# Redesigning a minibinder against a CopG family regulator

Target, a CopG family transcriptional regulator from Candidatus Bathyarchaeota archaeon (possibly one domain of it): MAHSLTELMFEVEKAEPARVLSETRTIRLEGDILLKLEELANQENVSISFIINKALRRHVEWEIYAEKFGFMMAFTSKMRRIFESLTDAEARELGSQSAENEYSEFINFWFKKIDFDTTVKALELLGSEYARSFKFEHSFDGSMHTIIFKHDRGPRTSAYYAEMAKVLFNRLNLKVDTVESDQQVTITVRN
Starting design, a 64-residue minibinder: GVRFRVPPSMSDEEVAEALYQAYVASDDPEVRAEALRVHAEFMRERNKILVSRGGKWFLEPRPQ

Predicted structure:
């Protein structure tokens, strides 16, 4: 059986992190800030450099964009009570509207395009230690993606996330099924 | 056509992740399709799935 003469061969290459160059610079720190950093470094048994770099990375990767986009801090218990006050239908409508507006704008703002990969990366960011909206899990079995949100805000929050996810992935022409529990949403995505 | 060759020095987790990334991130539909086909066969042969935890990828047993 003959194949095309233009067949291309690619070698699978290891996924490598971006190479990061580090440099040393001298800076002046305010004395009270320095004392607190020393205390934290000692408590966590790490260097001051580790503490400083972690704080700066959060700032440049998250805080400057989160503030500009319009994220705010809120008590988890307050959000739980707000969602508990919604009916199932209200929670699902909010999820649909959020997917069409806030989440679509968020994906484009952060990742500069909207496709499957950037949608999943945006959800992972929301589940990161930066945003802490939920615990995020993702698996792929060769044909189907399973994405799990774990949270502590009850079944209306699950309904909200389920509808949001359906809208996000349906807009990408992907088949989406969801399973909800009181504190978890399981999302399966396939072509 | 597009084909992939797996270097013998790569671990199963490294291969699975690399094929997954080619599948989801490539701009070339033929590359995406072949990467998925090879990934699916690779995972089936090992009876594993690819799982992301804390931003890292692992191979885990396929659930029944």
């Amino acid at each position: 059986m003959a194949h095309s003469l233009t067949e291309l061969m690619f070698e699978v290459e290891k996924a490598e992190p971006a190479r990061v160059l580090s440099e040393t610079r001298t800076i002046r720190l305010e004395g009270d800030i320095l004392l607190k950093l020393e205390e934290l470094a000692n408590q966590e048994n790490v260097s001051i450099s580790f503490i400083i770099n972690k704080a700066l990375r959060r700032h440049v990767e998250w805080e400057i964009y989160a503030e500009k986009f319009g994220f705010m801090m809120a008590f988890t218990s307050k959000m739980r009570r707000i969602f508990e006050s919604l009916t199932d239908a209200e929670a699902r409508e909010l999820g649909s509207q959020s997917a069409e507006n806030e989440y679509s704008e968020f994906i484009n703002f952060w990742f500069k395009k909207i496709d499957f990969d950037t949608t999943v990366k945006a959800l992972e960011l929301l589940g990161s230690e930066y945003a802490r909206s939920f615990k995020f899990e993702h698996s792929f079995d060769g044909s189907m993606h399973t994405i799990i949100f774990k949270h502590d805000r009850g079944p209306r929050t699950s309904a909200y996330y389920a509808e949001m996810a359906k809208v996000l992935f349906n807009r990408l022409n992907l088949k989406v099924d969801t399973v909800e529990s009181d504190q978890q949403v399981t999302i399966t995505v396939r072509n | 056509g597009v084909r992939f060759r797996v270097p013998p020095s790569m671990s199963d987790e490294e291969v699975a992740e690399a094929l997954y990334q080619a599948y989801v991130a490539s701009d070339d539909p033929e590359v995406r399709a072949e990467a998925l086909r090879v990934h699916a066969e690779f995972m089936r042969e090992r009876n594993k799935i690819l799982v992301s935890r804390g931003g890292k990828w692992f191979l885990e047993p396929r659930p029944q």

CopG proteins are typically small DNA-binding repressors. The site on this target combined a strand running from L8 to V12, a second strand from F136 to F140, the loop D141 to S143, and a helix bearing F116, D117, K121 and E124. It therefore offered greasy surface at F10, V12 and F140, with acidic groups around it.

In the starting design, the binder's first strand (V2 to R5) paired with the target's L8 to V12 through backbone hydrogen bonds. Its first helix placed Y20 and Y23 against target F140, where L36 and H39 of the second helix also packed. The binder's second strand, through L50 and S52, paired with target F140 and H138.

All structures and binding effects reported here are computed; plausible as they may be, none has been measured.

## Round 1: V15T/W57Y

Two binder positions were changed. V15, on the first helix, only grazed target V12, while W57, on the third strand, packed on target H138. The V15T/W57Y variant was set against the best design so far, and its predicted binding was indistinguishable. The starting design was retained. Neither T15 nor Y57 held a steady contact, but binder R53 formed a salt bridge with target E137, which may have offset the loss.

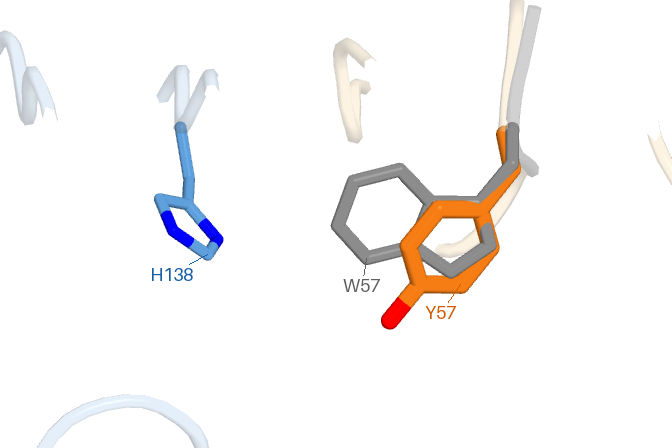
Close-up of W57Y beside target H138, with the old side chain in gray, the new one in orange and the target in blue. Dashes in these pictures mark polar contacts in a single prediction; the text follows the consensus of the predictions, so the two can differ.

## Round 2: L19M/A40F

The changes fell on both helices. L19 packed on target V12, and the small A40 sat against target G142. When L19M/A40F was applied, contact with the target was predicted to weaken greatly, and the pair was dropped. The model gave no reliable placement for either new side chain. The bulk of phenylalanine beside G142 may have been hard to accommodate, but the two changes cannot be separated.

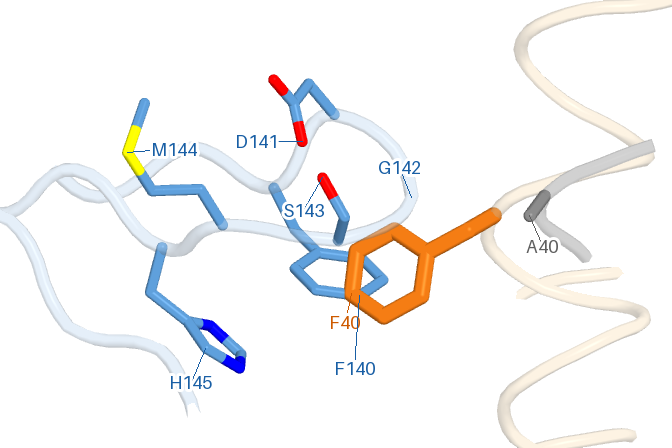
Close-up of A40F, laid onto the earlier design's pose, with target F140, D141, G142, S143, M144 and H145.

## Round 3: F4E/M10N

F4, on the binder's first strand, packed on target F10 and V12. M10, in the following loop, covered V12, E13 and K14. Predicted binding after F4E/M10N was about the same, and the best design so far stood. E4 had no steady contact, N10 only brushed M9 and E13, and the binder shifted. New packing by binder A18 on target M9 and V12 may have compensated for the lost greasy contacts.

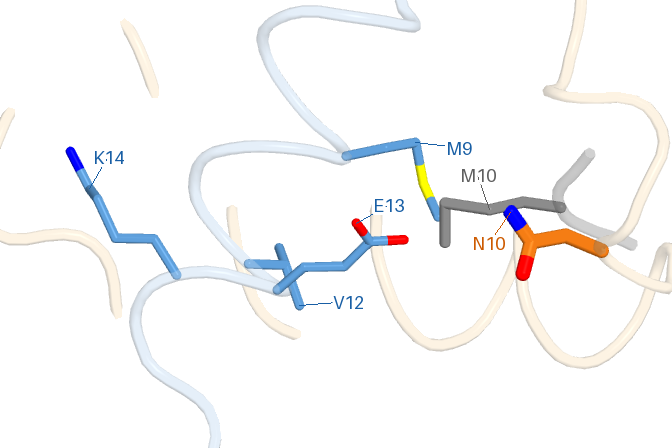
Close-up of M10N with target M9, V12, E13 and K14.

## Round 4: G1S/M10R

G1 paired with target L8 through its backbone, and M10 again covered V12, E13 and K14. With G1S/M10R, predicted binding held steady, and neither change was carried forward. S1 lost the backbone pairing, R10 kept only V12, and the binder shifted, also losing the salt bridge between its R3 and target E7. The contacts do not explain why so much could be lost at so little predicted cost.

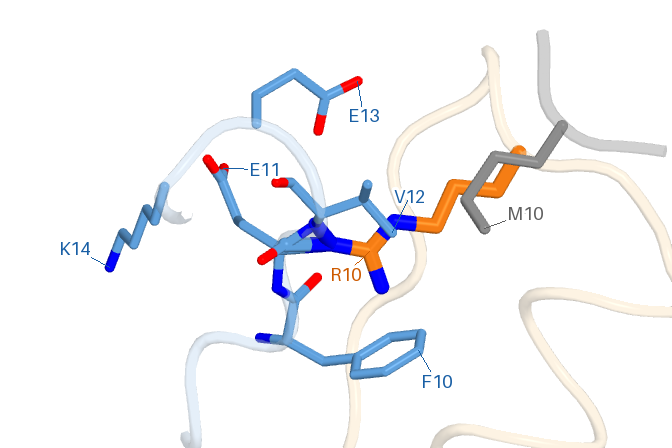
Close-up of M10R with target F10, E11, V12, E13 and K14.

## Round 5: F4I/L19P

This round altered F4, which packed on target F10 and V12, together with L19, which packed on V12 from the first helix. The F4I/L19P variant was set against the best design so far, and its predicted binding was far inferior. It was discarded. Neither I4 nor P19 could be placed with confidence. Proline fits poorly within a helix, so P19 may have disturbed the fold, though the pairing leaves F4I's share unknown.

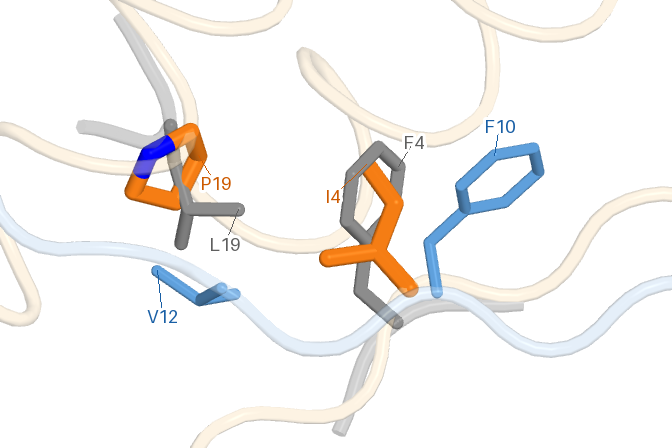
Close-up of F4I and L19P, laid onto the earlier design's pose, with target F10 and V12.

## Round 6: A25R/A40R

Two alanines were changed to arginine. A25, on the first helix, made no steady contact, and A40, on the second, packed on target G142. When A25R/A40R was applied, contact with the target was predicted to strengthen greatly, and both changes were carried forward. R25 formed a salt bridge with target D117, although it also lay near the like-charged K121. R40 kept its packing on G142 and added a side-chain hydrogen bond to that residue's backbone. These new polar contacts probably helped, but the round does not divide the credit.

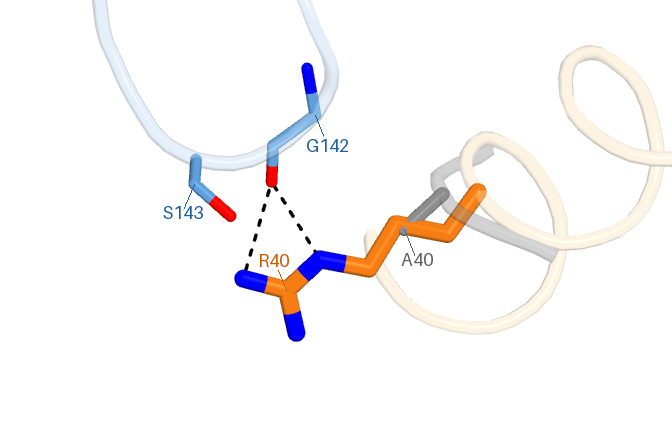
Close-up of A40R with target G142 and S143.

## Round 7: R25M

The newly placed R25, with its salt bridge to target D117, was changed alone. Predicted binding after R25M was weaker, and R25 was kept. M25 merely skimmed D117 and K121, and some contacts elsewhere were lost, including the packing of binder V2 on target F10. The thinner contact with D117 is a likely contributor.

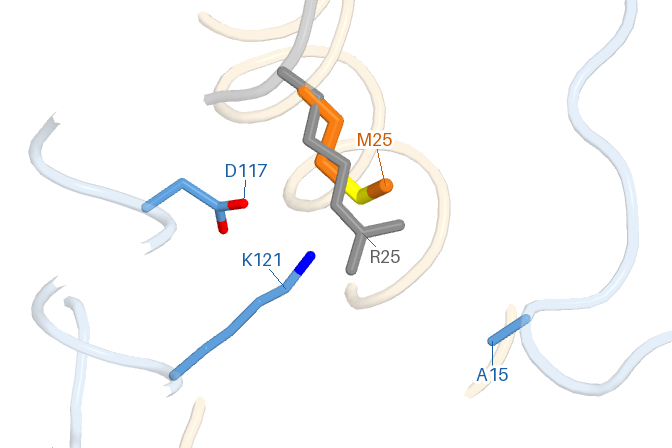
Close-up of R25M with target A15, D117 and K121.

## Round 8: Y20V/R25K

Y20 packed on target H138, F140 and H145 from the first helix, one turn or so before R25 and its salt bridge to D117. With Y20V/R25K, predicted binding weakened greatly, and the best design so far was unchanged. No dependable pose emerged for V20 or K25. Lysine retains the positive charge, whereas valine lacks tyrosine's size and aromatic ring, so the loss at position 20 is the likelier cause, though not an isolated one.

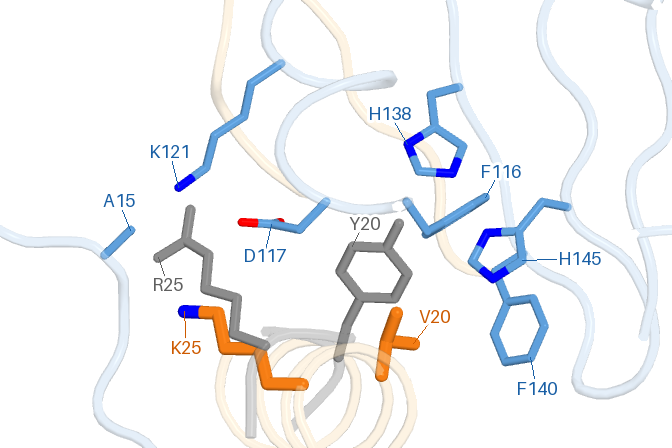
Close-up of Y20V and R25K with target A15, F116, D117, K121, H138, F140 and H145.

## Round 9: Y20L/Y23N

Both tyrosines of the first helix were replaced: Y20, against target H138, F140 and H145, and Y23, against F140. The Y20L/Y23N variant was set against the best design so far, and its predicted binding was far inferior. Both tyrosines were retained. The new side chains had no trustworthy placement. Removing two aromatic rings from the surface around F140 plausibly stripped away much of the packing there, but their separate effects remain unknown.

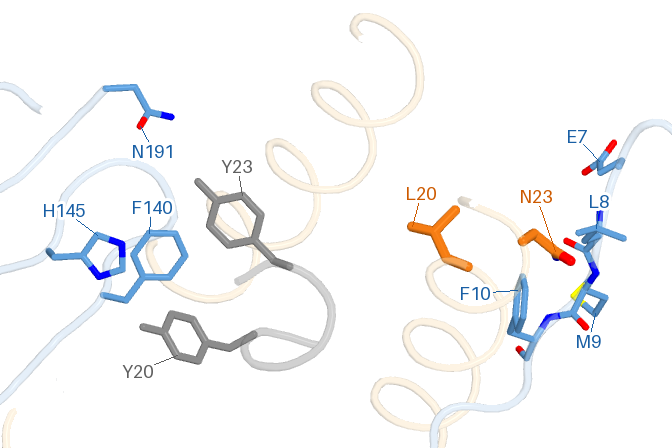
Close-up of Y20L and Y23N, laid onto the earlier design's pose, with target E7, L8, M9, F10, F140, H145 and N191.

## Round 10: L36M

L36, on the second helix, packed on target F140 and was changed alone. When L36M was applied, contact with the target was predicted to weaken greatly, and leucine stayed. M36 still packed on F140 and even reached G142. Elsewhere, binder Y23 lost F140 and R25 lost its packing on D117. The direct contacts of M36 do not account for so large a drop; the losses around it may be part of the answer.

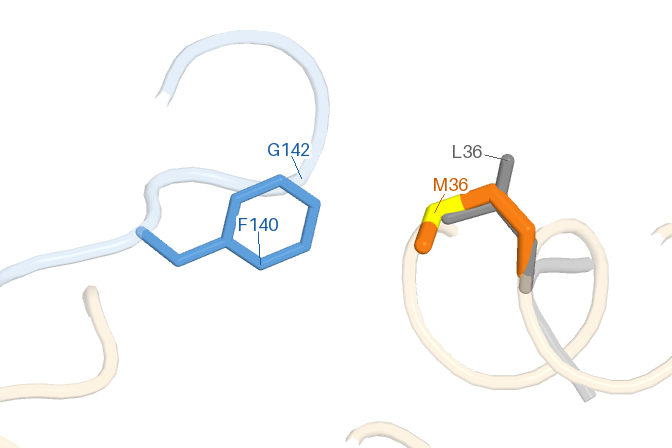
Close-up of L36M with target F140 and G142.

## Round 11: R25T

Position 25 was revisited, this time exchanging the arginine that bridged to target D117 for a short, uncharged side chain. Predicted binding after R25T was about the same, and the best design so far kept its arginine. T25 still packed on D117, while binder V31 gained packing on target F10. Retained contact with D117 may matter more here than the charge pairing itself.

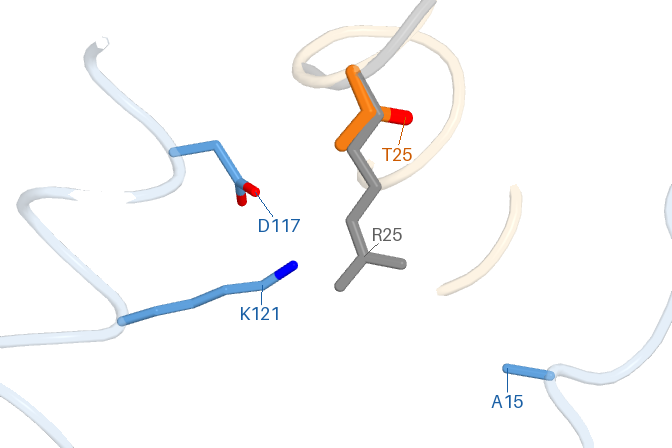
Close-up of R25T with target A15, D117 and K121.

## Round 12: P7R/L50Q

P7, in the loop after the first strand, packed on target E11 and V12. L50, on the second strand, paired with F140 through its backbone. With P7R/L50Q, predicted binding weakened greatly, and both changes were abandoned. Q50 kept the backbone pairing, but R7 had no steady contact, and the shifted binder lost backbone hydrogen bonds from G1 and R3 to the target's first strand. That loss fits the result, without showing which change caused it.

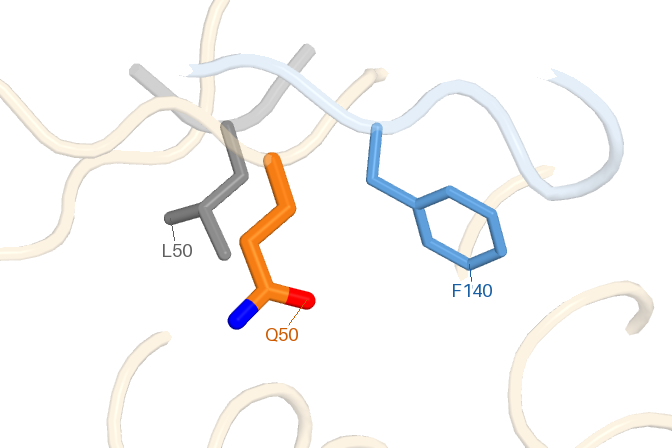
Close-up of L50Q with target F140.

## Round 13: I49D

I49, at the start of the binder's second strand, packed on target D141. The I49D variant was set against the best design so far, and its predicted binding was inferior. Isoleucine was kept. D49 still lay against D141, which put two negative charges side by side, and their repulsion is a probable reason for the loss.

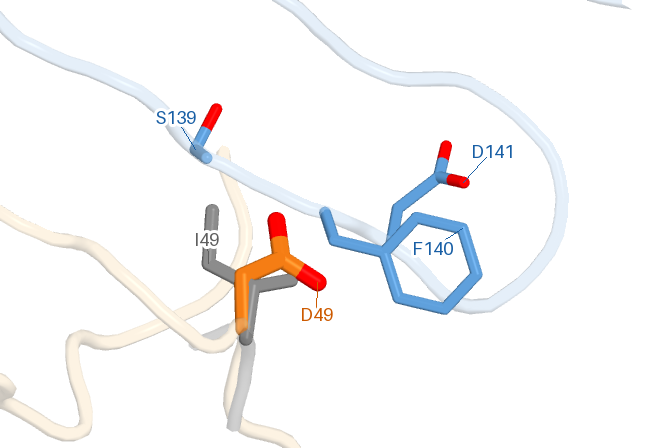
Close-up of I49D with target S139, F140 and D141.

## Round 14: V6F/H39F

Two phenylalanines were introduced. V6, in the loop after the first strand, only just met target V12, while H39, on the second helix, packed on F140. When V6F/H39F was applied, contact with the target was predicted to strengthen, and both changes were carried forward. F6 now packed on V12, and F39 covered both F140 and G142. Larger greasy surfaces against greasy target residues are a reasonable explanation, with the credit shared.

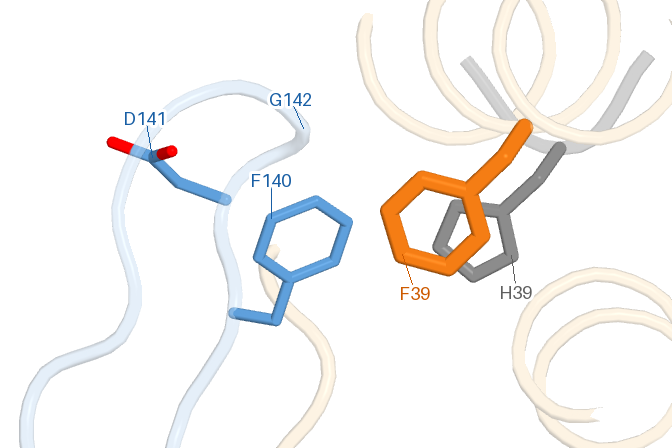
Close-up of H39F with target F140, D141 and G142.

## Round 15: P8V/R40M

P8, in the loop, had no steady contact. R40 packed on target G142 and hydrogen-bonded to its backbone. Predicted binding after P8V/R40M was weaker, and the best design so far stood. V8 remained without contact, and M40 kept the packing but not the hydrogen bond. Methionine's side chain cannot replace that bond, which probably contributed, though P8V may also have played a part.

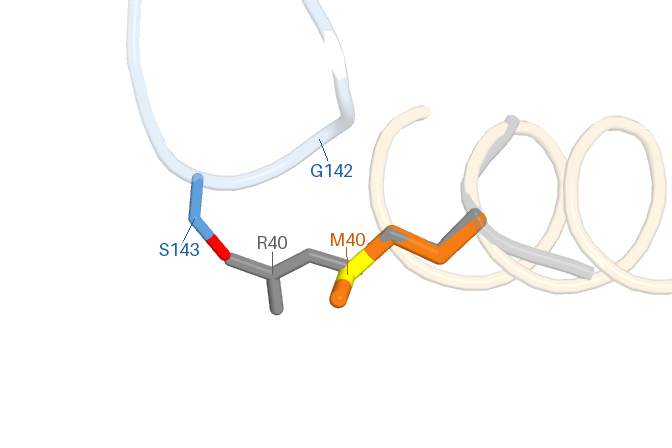
Close-up of R40M with target G142 and S143.

## Round 16: F6V/Y20R

This round returned F6, which packed on target V12, to valine and replaced Y20, which packed on H138, F140 and H145. With F6V/Y20R, predicted binding weakened greatly, and neither change was kept. The model could not settle either side chain. A charged arginine is a poor substitute for an aromatic ring against F140, but the simultaneous loss of F6 clouds the reading.

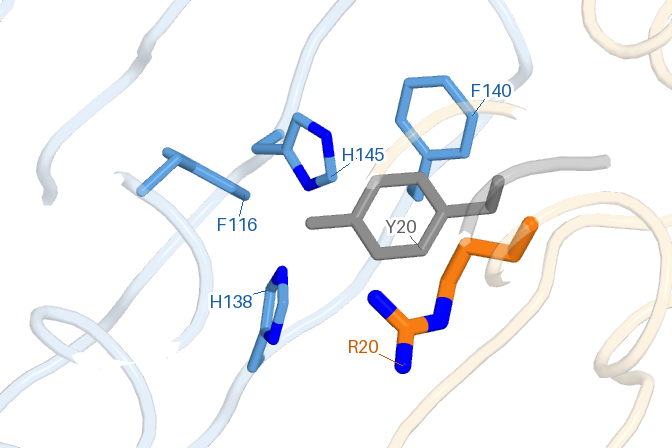
Close-up of Y20R with target F116, H138, F140 and H145.

## Round 17: S52R

S52, on the second strand, hydrogen-bonded to target E124 and paired with H138 through its backbone. The S52R variant was set against the best design so far, and its predicted binding was superior. The change was carried forward. R52 preserved the backbone pairing and formed a salt bridge with E124. Since this change was made alone, the gain can be assigned to it, most likely through the new pairing of opposite charges.

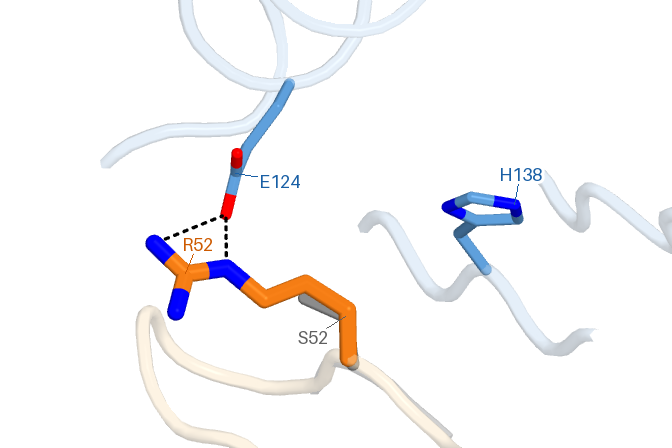
Close-up of S52R with target E124 and H138.

## The final design

The design after S52R was the overall best, and its binding was predicted to be far stronger than that of the starting design. It carried V6F, A25R, H39F, A40R and S52R.

Final design: GVRFRFPPSMSDEEVAEALYQAYVRSDDPEVRAEALRVFREFMRERNKILVRRGGKWFLEPRPQ

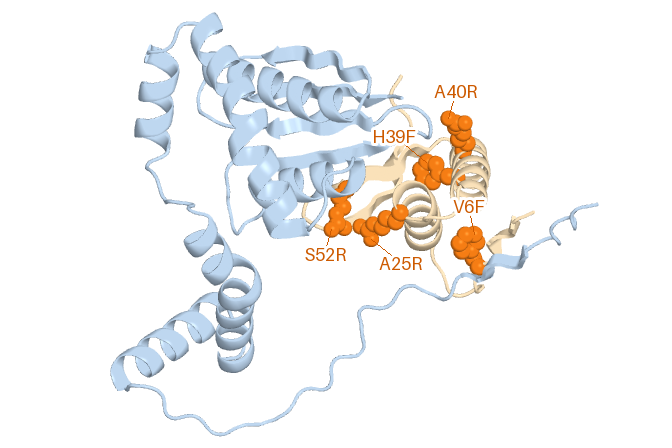
The whole final complex, with the target in pale blue, the binder in pale orange and the side chains that differ from the start as orange spheres.

## What this target wants from a binder

The predictions favor a broad greasy patch over target F140, built from Y20, Y23, L36 and F39. Every variant that lost Y20 fell far behind, always with a second change present. L36 is the firmer lesson, since even methionine, tested alone, was costly.

Along the target's first strand, the predictions favor backbone pairing by the binder's first strand, with F6 packed on V12. The edge of this region was forgiving: paired changes involving G1, F4 or M10 sometimes cost nothing. Position 19 looked less tolerant, but was never tested alone.

Around the patch, polar and charged side chains suited particular neighbors. Arginine at 52 facing E124 has the clearest support. Arginine at 40, beside G142, is favored over methionine or phenylalanine, though only in paired tests. At 25, contact with D117 seems to matter, yet threonine served about as well as arginine, so a positive charge is not shown to be essential.

The predictions advise against an acid at 49, next to D141, and against giving up the aromatic ring at 20. Proline at 19, within the first helix, is also best avoided, though its effect was not isolated.